Mutational refinement of a nanobody against a halobacterial integrase domain

The target is the N-terminal SAM-like domain of a phage integrase from Halobacteria.

Target sequence: MPRELSEDPKDRLGVYKRLEEVPSRYRLNQHAAAYRDKDVWETFLEDHLFPQYSSDRYRQDTCRAGQLWKEHMADRGRHHALATPADVDQWCKSLLDRRNVRTVYNHYWVRLERFYSWLLARTDHPHVYQPFLMAAVEYDTAGRIWDAKVSSR

Starting binder, a nanobody of 121 residues: QVQLQESGGGLEQPGGSLRLSCATSGVNLSKNIMGWYRQAPGKQRELVATFLSGLGTDYADFVEGRFTISRDNAKNTVYLQMNGLRPEDTAVYYCHALVWDNRLSRAFYYWGQGTQVTVSS

Here is the predicted structure of the unmutated complex.
């Protein structure tokens, strides 16, 4: 089947639409030890993202989003590559304290959703679900951020 | 262009065996995540077997050691060997690929048309 550009986040997810549907052996929390001290975000930037995008502004914006995400996840005691949908929703809430929905989507959500899409496609990572789109399905704040994407078309 | 085509389905008796094949093009079996899913009438599509990084090959709990996923990179083909078939294994079986698109920096899901497996008592 070809790619889908659906406005419904469920259509962009694989088999698992909600975290509770994911068998426990596939949940990311069990991989904490394997990920300790690994800068997975930096690998994504250097190996996959930045070779295709060279603008100084883009690099600065992307690094800022990644730094905020790493800090958010560290505060929650979880590696930045092993997030749950709840972690995503809380990040959206914190970003909205000082930013409008469109800014959160364009400058933060998109960049981290792309990171998790990359992880999902890697055979050297255990990812079988992606928490950003799951959060858009399950949570009000994350859903509002997703809706800003479709309303700006 | 990614294309996936399943074959090898059919009618079997409980305890029987089938070998499903998925012919692929536009996919690198060493780099792309590949798997088998199934969908019974009125049910959601569910994972059967997959190649996963860090876990090698993996299977849904209901497989209970009866199915084996394998691949032949030279023939661009993924297989599902199904032994000990049960009536509850009756479903359309789909080959699936998750393919990274470098230009878009995104992963996309691809599916074959499916092959019917029917197990009757």
């Amino acid at each position: 089947m070809p790619r889908e550009l659906s406005e419904d986040p469920k259509d962009r997810l694989g088999v698992y639409k909600r975290l509770e549907e994911v068998p426990s052996r596939y949940r990311l929390n069990q991989h904490a030890a394997a990920y300790r001290d690994k800068d997975v975000w930096e690998t994504f930037l250097e190996d996959h993202l930045f070779p295709q995008y060279s603008s100084d502004r883009y690099r600065q914006d992307t690094c800022r989003a990644g730094q905020l995400w790493k800090e958010h996840m560290a505060d929650r005691g979880r590696h930045h590559a092993l997030a749950t949908p709840a972690d995503v929703d809380q990040w959206c809430k914190s970003l909205l304290d000082r930013r409008n929905v469109r800014t959160v989507y364009n400058h933060y959500w998109v960049r981290l959703e792309r990171f998790y899409s990359w992880l999902l496609a890697r055979t050297d990572h255990p990812h079988v679900y992606q928490p950003f789109l799951m959060a858009a399905v399950e949570y009000d704040t994350a859903g509002r951020i997703w809706d800003a994407k479709v309303s700006s078309r | 262009q990614v294309q996936l085509q399943e074959s090898g389905g059919g009618l079997e008796q409980p305890g029987g065996s089938l070998r499903l094949s998925c012919a692929t093009s536009g996919v690198n079996l060493s780099k792309n995540i590949m798997g088998w899913y199934r969908q019974a009438p009125g049910k959601q599509r569910e994972l059967v077997a997959t190649f996963l990084s860090g876990l090698g090959t993996d299977y849904a709990d209901f497989v209970e050691g009866r199915f084996t996923i394998s691949r032949d990179n030279a023939k661009n083909t993924v297989y599902l060997q199904m032994n000990g078939l049960r009536p509850e294994d009756t479903a359309v079986y789909y080959c699936h690929a998750l393919v990274w698109d470098n230009r878009l920096s995104r992963a996309f899901y691809y599916w074959g048309q499916g092959t019917q497996v029917t197990v009757s008592s």

The target site comprises helical residues, including Tyr26, His48 and much of Val110 to Ala121, and loop residues, mainly within Leu5 to Lys17 and Arg122 to Val128. Numbering is sequential along each chain and follows no antibody scheme. All structures and binding effects described here, however plausible, are computed rather than measured. The starting design, which has no reliably modelled position on the target, is the first running best.

1. S53R/R106P alters CDR2 and CDR3 at residues with no assignable contacts. Regarding the target, the variant is predicted to be a worse binder than the running best, and it is discarded. Its position remains uncertain, so contacts cannot explain the decline, and neither mutation can be singled out.

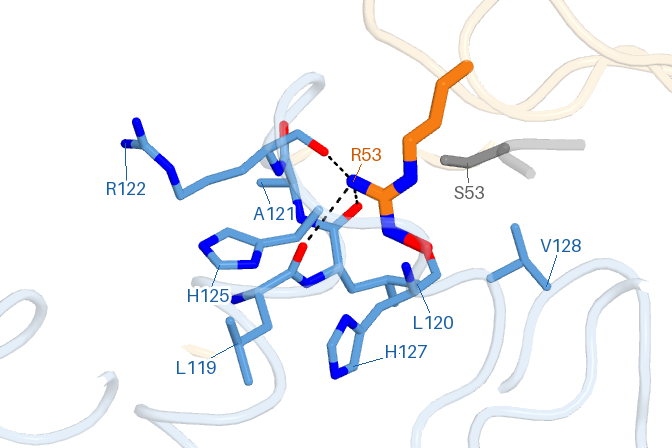
S53R near target Leu119 to Arg122, with the old binder laid onto the new pose, the old side chain gray, the new one orange and target residues blue. The close-ups each come from a single predicted structure, whose polar contacts are dashed; the text counts only contacts that most of the models share.

2. S105D replaces a CDR3 serine, likewise without defined contacts. Against the target, the variant is predicted to perform far better than the running best, and it is carried forward. Asp105 hydrogen-bonds to target His48 and forms a salt bridge with target Arg114, packing against both. A carboxylate offers charge pairing that serine cannot, which probably anchors CDR3 to these helices.

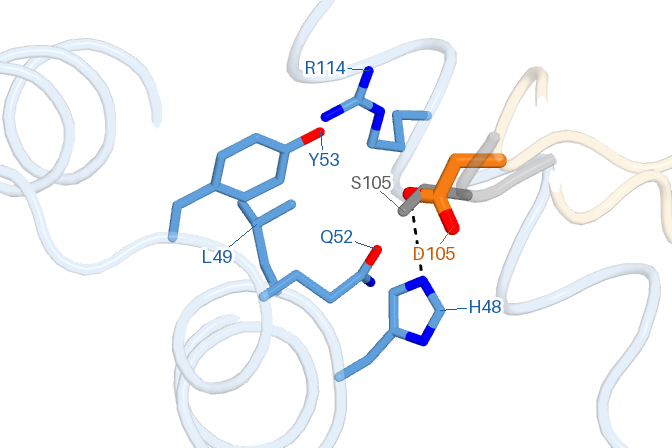
S105D with target His48, Gln52 and Arg114.

3. Y109Q replaces a CDR3 tyrosine that lies against target Leu13, Gly14 and Leu120 and hydrogen-bonds to the backbone of target Val128. Judged against the running best, Y109Q confers greatly diminished predicted binding, and Tyr109 stays. The binder no longer settles into a definite pose, suggesting that a flexible, polar glutamine cannot reproduce the packing of the ring.

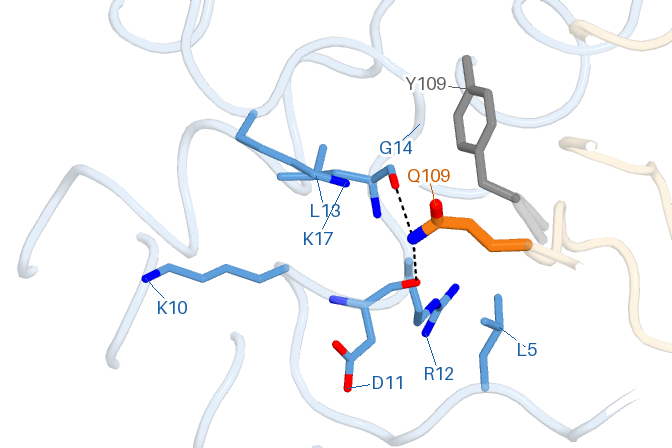
Y109Q beside target Lys10 to Gly14.

4. Y109R exchanges the same tyrosine, with the same contacts, for a long cationic side chain. Predicted affinity decreases sharply relative to the running best, and the mutation is dropped. Again no dependable pose emerges. Loss of the ring may be compounded by repulsion from target Lys10, Arg12 and Lys17.

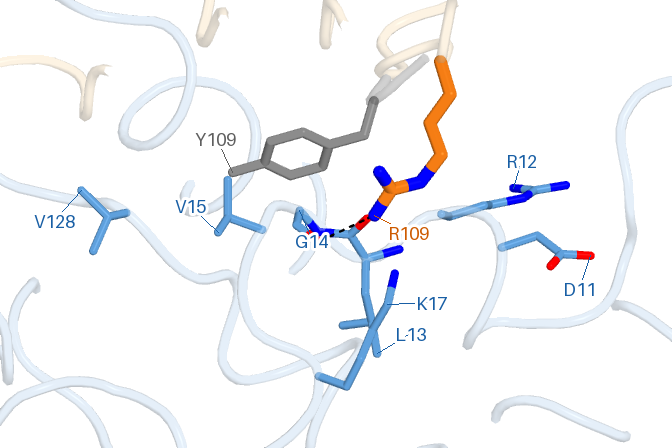
Y109R with target Asp11 to Val15, Lys17 and Val128.

5. L98P changes a CDR3 leucine that rests on target Leu120 and Ala121. The variant is predicted to be a far worse binder than the running best and is set aside. It cannot be placed with confidence. Proline shortens the hydrophobic reach and removes a backbone amide hydrogen, so it may both weaken packing and distort the base of CDR3.

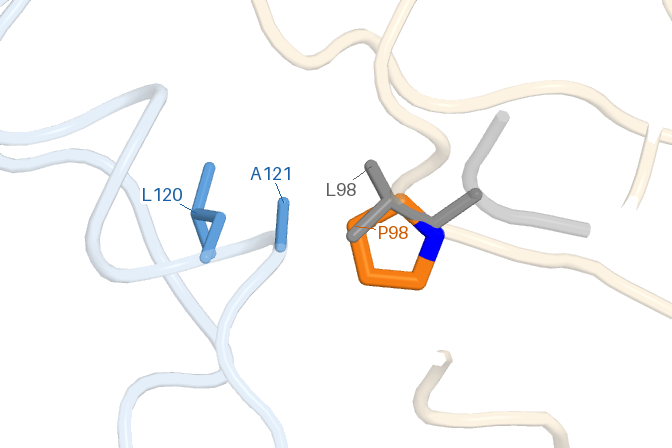
L98P with target Leu120 and Ala121.

6. W100I/R106Y changes two CDR3 residues. Trp100 packs against target His48, Trp118 and Ala121, while Arg106 hydrogen-bonds to the backbone of target Val110 and lies against the like-charged target Arg114. The variant is modelled to perform far worse than the running best and is rejected. No clear binding mode remains. Losing the broad indole surface is a plausible cause, but its effect cannot be separated from that of losing the arginine.

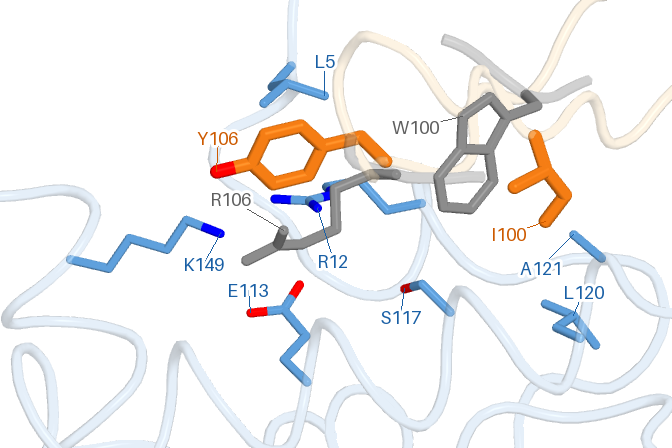
W100I/R106Y with target Arg12, Glu113, Ser117, Leu120 and Ala121.

7. L104Y/Y109D replaces Leu104, which touches target Leu5, and Tyr109, which contacts target Leu13, Gly14, Leu120 and Val128. Judged against the running best, the pair confers improved predicted binding, and both mutations are kept. Tyr104 still touches target Leu5, whereas Asp109 meets target Asp11 and hydrogen-bonds to the backbone of target Arg12. Elsewhere, binder Ile33 and Leu52 replace binder Tyr37 against target Val15. A short hydrogen-bond acceptor may suit this target loop, although neither mutation is tested alone.

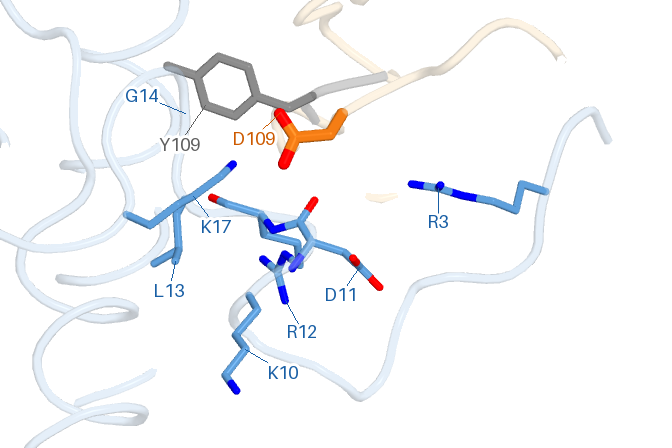
Y109D beside target Lys10 to Gly14 and Lys17.

8. D105Y/F108W replaces Asp105, the partner of target His48 and Arg114, and Phe108, which leans on target Leu5. Computed affinity decreases steeply relative to the running best, and neither mutation is retained. The pose becomes uncertain. Removal of the salt bridge is a likely cause given step 2, though the bulk of tryptophan may contribute.

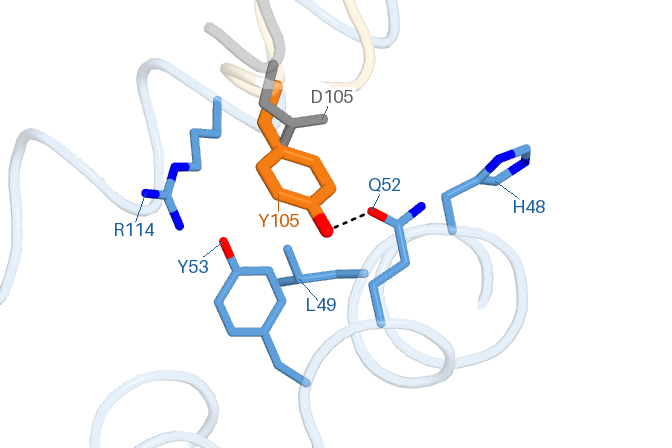
D105Y with target His48, Gln52, Tyr53 and Arg114.

9. D109Q lengthens and neutralizes the residue that contacts target Asp11 and the backbone of target Arg12. The variant is expected to be a much worse binder than the running best, so Asp109 remains. As in step 3, glutamine leaves the binder without a settled position. Either the added length or the lost charge could be responsible.

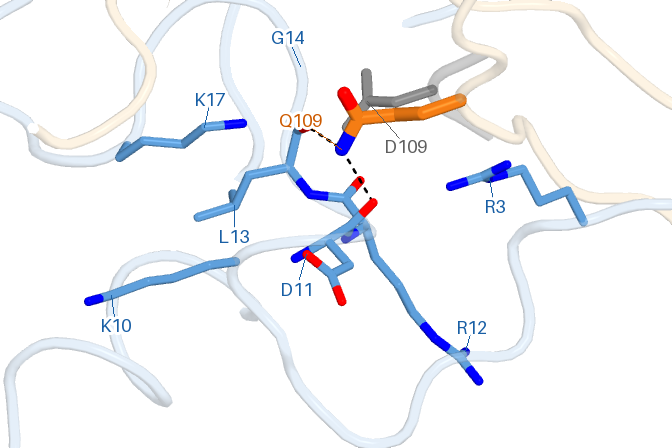
D109Q with target Arg3 and Lys10 to Gly14.

10. D109N neutralizes the same aspartate, still beside target Asp11 and Arg12, without lengthening it. The variant is predicted to perform about on par with the running best and is not adopted. Asn109 hydrogen-bonds to the backbone of target Arg12 and Leu13. Together with step 9, this suggests that a short polar side chain matters more here than a negative charge.

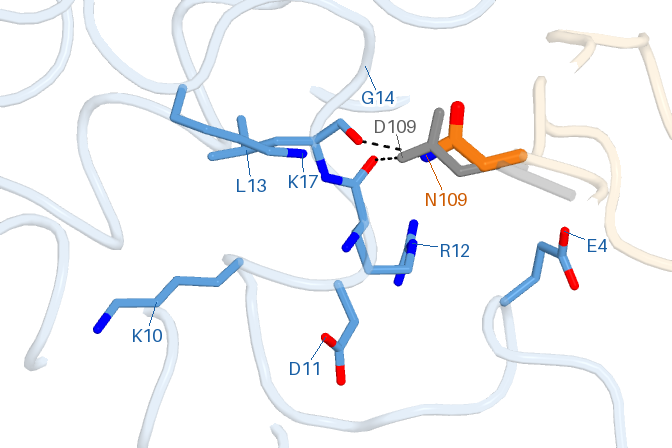
D109N with target Asp11, Arg12, Leu13 and Gly14.

11. N32K changes a CDR1 asparagine that has no persistent contact with the target. Judged against the running best, N32K confers improved binding in the model and is carried forward. Lys32 hydrogen-bonds to the backbone of target Leu119, Leu120, Arg122, His125 and His127, and also packs against target Thr123 and its neighbors. Lysine probably has the reach to set its ammonium group among the carbonyls exposed where the helix ends, a favorable setting for positive charge.

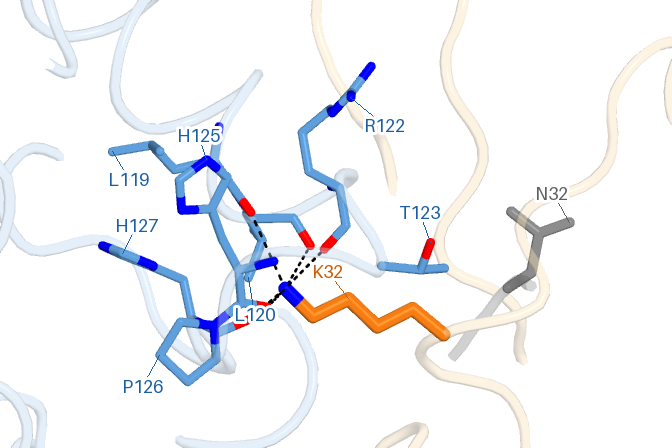
N32K with target Leu119, Leu120, Arg122, His125 and His127.

12. F108M replaces a CDR3 ring that now rests on target Arg12. Predicted affinity roughly matches that of the running best, which keeps Phe108. Met108 touches target Leu5 instead, and binder Arg106 loses contacts with target Val110, Arg114 and Ser117. This part of the interface seems able to rearrange around another hydrophobic side chain at little net cost.

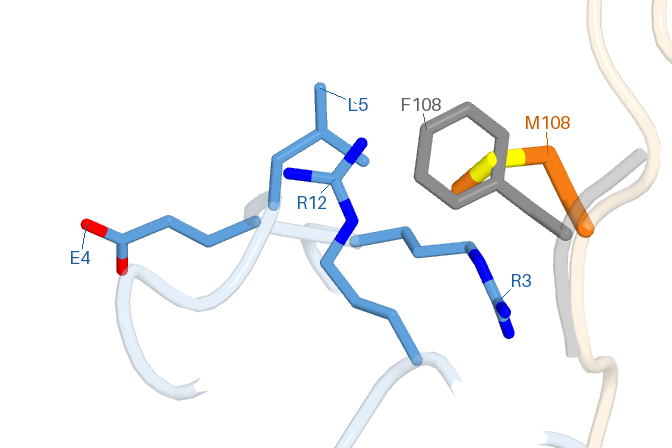
F108M with target Arg3, Glu4, Leu5 and Arg12.

13. T57D changes a CDR2 threonine whose backbone hydrogen-bonds to target Tyr26. The variant is predicted to be a far worse binder than the running best and is discarded. Asp57 makes no lasting contact, and binder Leu55 also loses its backbone hydrogen bond to target Tyr26. Because these bonds involve the main chain, aspartate probably acts indirectly, by altering the shape or placement of CDR2.

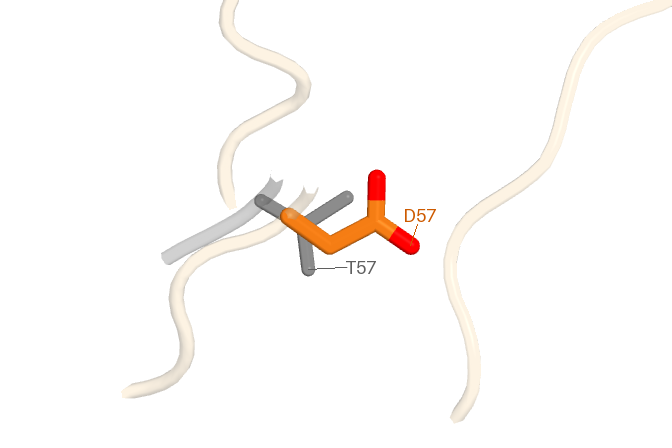
T57D, with no target residue near enough to be drawn.

14. G54P replaces a CDR2 glycine that has no stable contact with the target. The variant is computed to perform better than the running best and succeeds it. Pro54 only grazes target Thr123 and His125. Binder Phe108 gains contact with target Leu5, while binder Leu55 loses its hydrogen bond to target Tyr26. These small changes hardly explain the gain, which may come from proline stiffening the loop in a suitable shape.

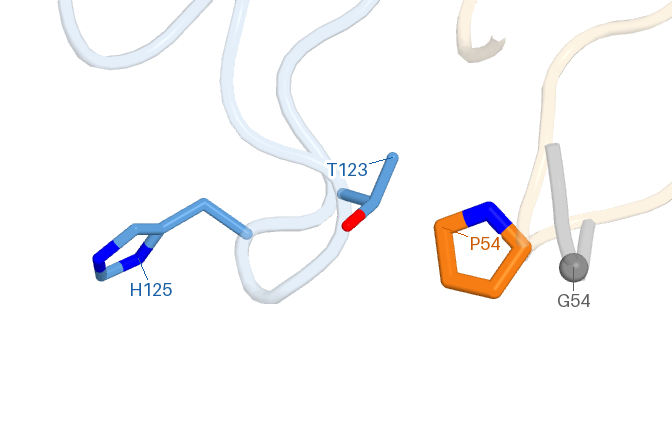
G54P with target Thr123 and His125.

15. K32W/Y104W replaces Lys32, bonded to the target backbone between Leu119 and His127, and Tyr104, currently without a consistent contact. Judged against the running best, the pair confers greatly diminished predicted binding and is rejected. The binder shifts, Trp32 finds no steady partner, and Trp104 touches target Pro2. Binder Lys31 takes over some of the backbone bonds, but binder Asp58 and Arg106 lose hydrogen bonds to target Tyr16 and Val110, respectively. Step 11 points to the loss of Lys32 as a likely cause, although Y104W may share responsibility.

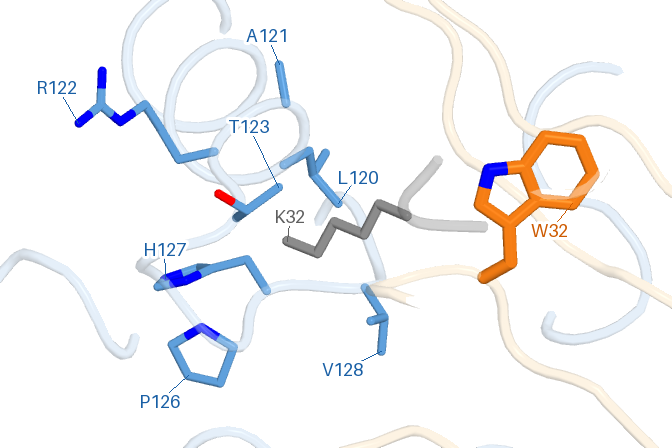
K32W with target Leu120 to Thr123 and Pro126 to Val128.

16. F108L replaces the phenylalanine, which at this stage contacts target Leu5 and Arg12. Modelled affinity is about level with the running best, and Phe108 stays. Leu108 keeps only the contact with target Leu5, and binder Asp105 no longer packs against target His48. As with methionine, a nonaromatic hydrophobic residue appears sufficient.

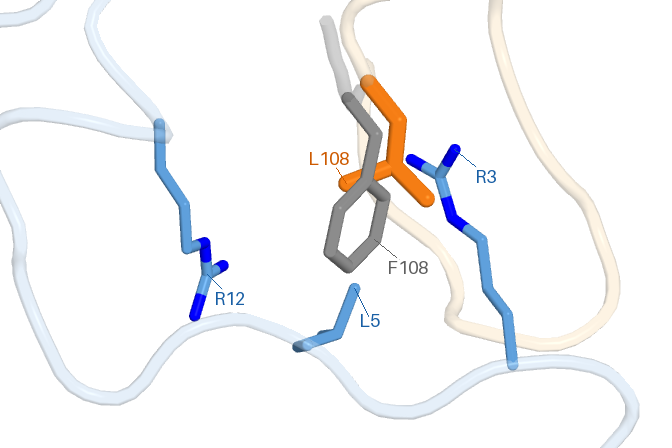
F108L with target Arg3, Leu5 and Arg12.

17. L29D changes a CDR1 leucine that makes no regular contact with the target. The variant is predicted to be a better binder than the running best and is kept. Asp29 has no regular partner either, so contacts do not explain the improvement. An effect on CDR1 conformation or on long-range electrostatics is possible.

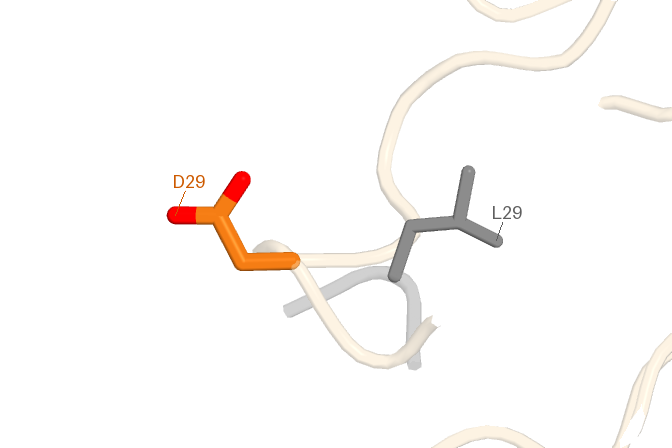
L29D, with the old binder laid onto the new pose and no target residue near enough to be drawn.

18. D58K reverses the charge of a CDR2 residue that hydrogen-bonds to target Tyr16. The variant is predicted to perform worse than the running best and is dropped. Lys58 lies against target Val15 and Tyr16 without that bond, and the binder moves. Binder Thr57 loses its backbone bonds to target Arg25 and Tyr26, and binder Leu47 leaves target Val15. New contacts from binder Leu52, Leu55 and Trp100 apparently fail to compensate, and repulsion from target Arg25 may add to the cost.

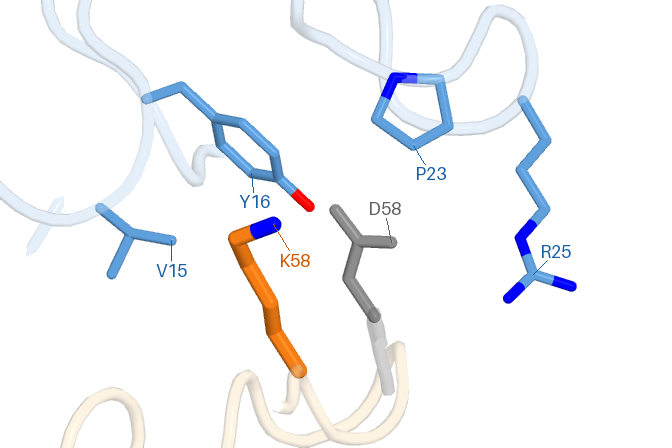
D58K with target Val15, Tyr16, Pro23 and Arg25.

The best design overall is that of step 17, carrying L29D/N32K/G54P/L104Y/S105D/Y109D. It is predicted to bind far better than the starting design, through a confidently modelled interface.

Final sequence: QVQLQESGGGLEQPGGSLRLSCATSGVNDSKKIMGWYRQAPGKQRELVATFLSPLGTDYADFVEGRFTISRDNAKNTVYLQMNGLRPEDTAVYYCHALVWDNRYDRAFDYWGQGTQVTVSS

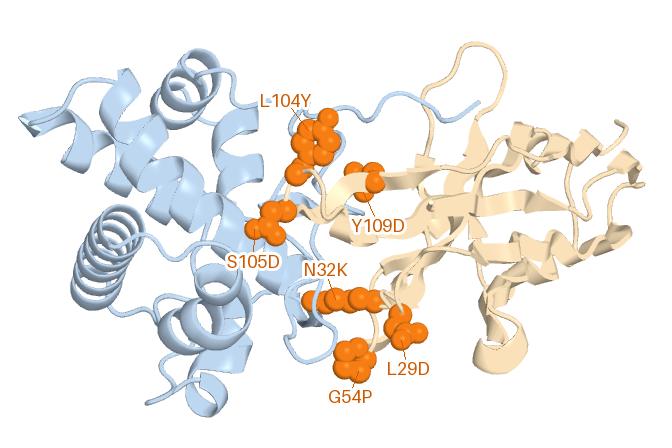
The final complex, with the target pale blue, the binder pale orange and the side chains that differ from the start shown as orange spheres.

The predictions favor a binder with polar anchors at separate parts of this target. These are an aspartate at position 105 for target His48 and Arg114, a lysine at 32 for the target backbone between Leu119 and His127, and a short aspartate or asparagine at 109 for the target backbone around Arg12. They also favor retaining the hydrophobic Leu98 against target Leu120 and probably Trp100 against target His48, Trp118 and Ala121, although Trp100 is never mutated alone. In CDR2 they prefer Pro54, together with Thr57 and Asp58, which engage target Arg25, Tyr26 and Tyr16. Binder position 108 accepts phenylalanine, methionine or leucine, and Asp29 is favored for reasons the contacts leave open.

The predictions argue against glutamine or arginine at binder position 109, proline at 98, aspartate at 57 and lysine at 58. On the less direct evidence of paired mutations, they also disfavor bulky aromatic residues in place of the charged anchors at 32 and 105.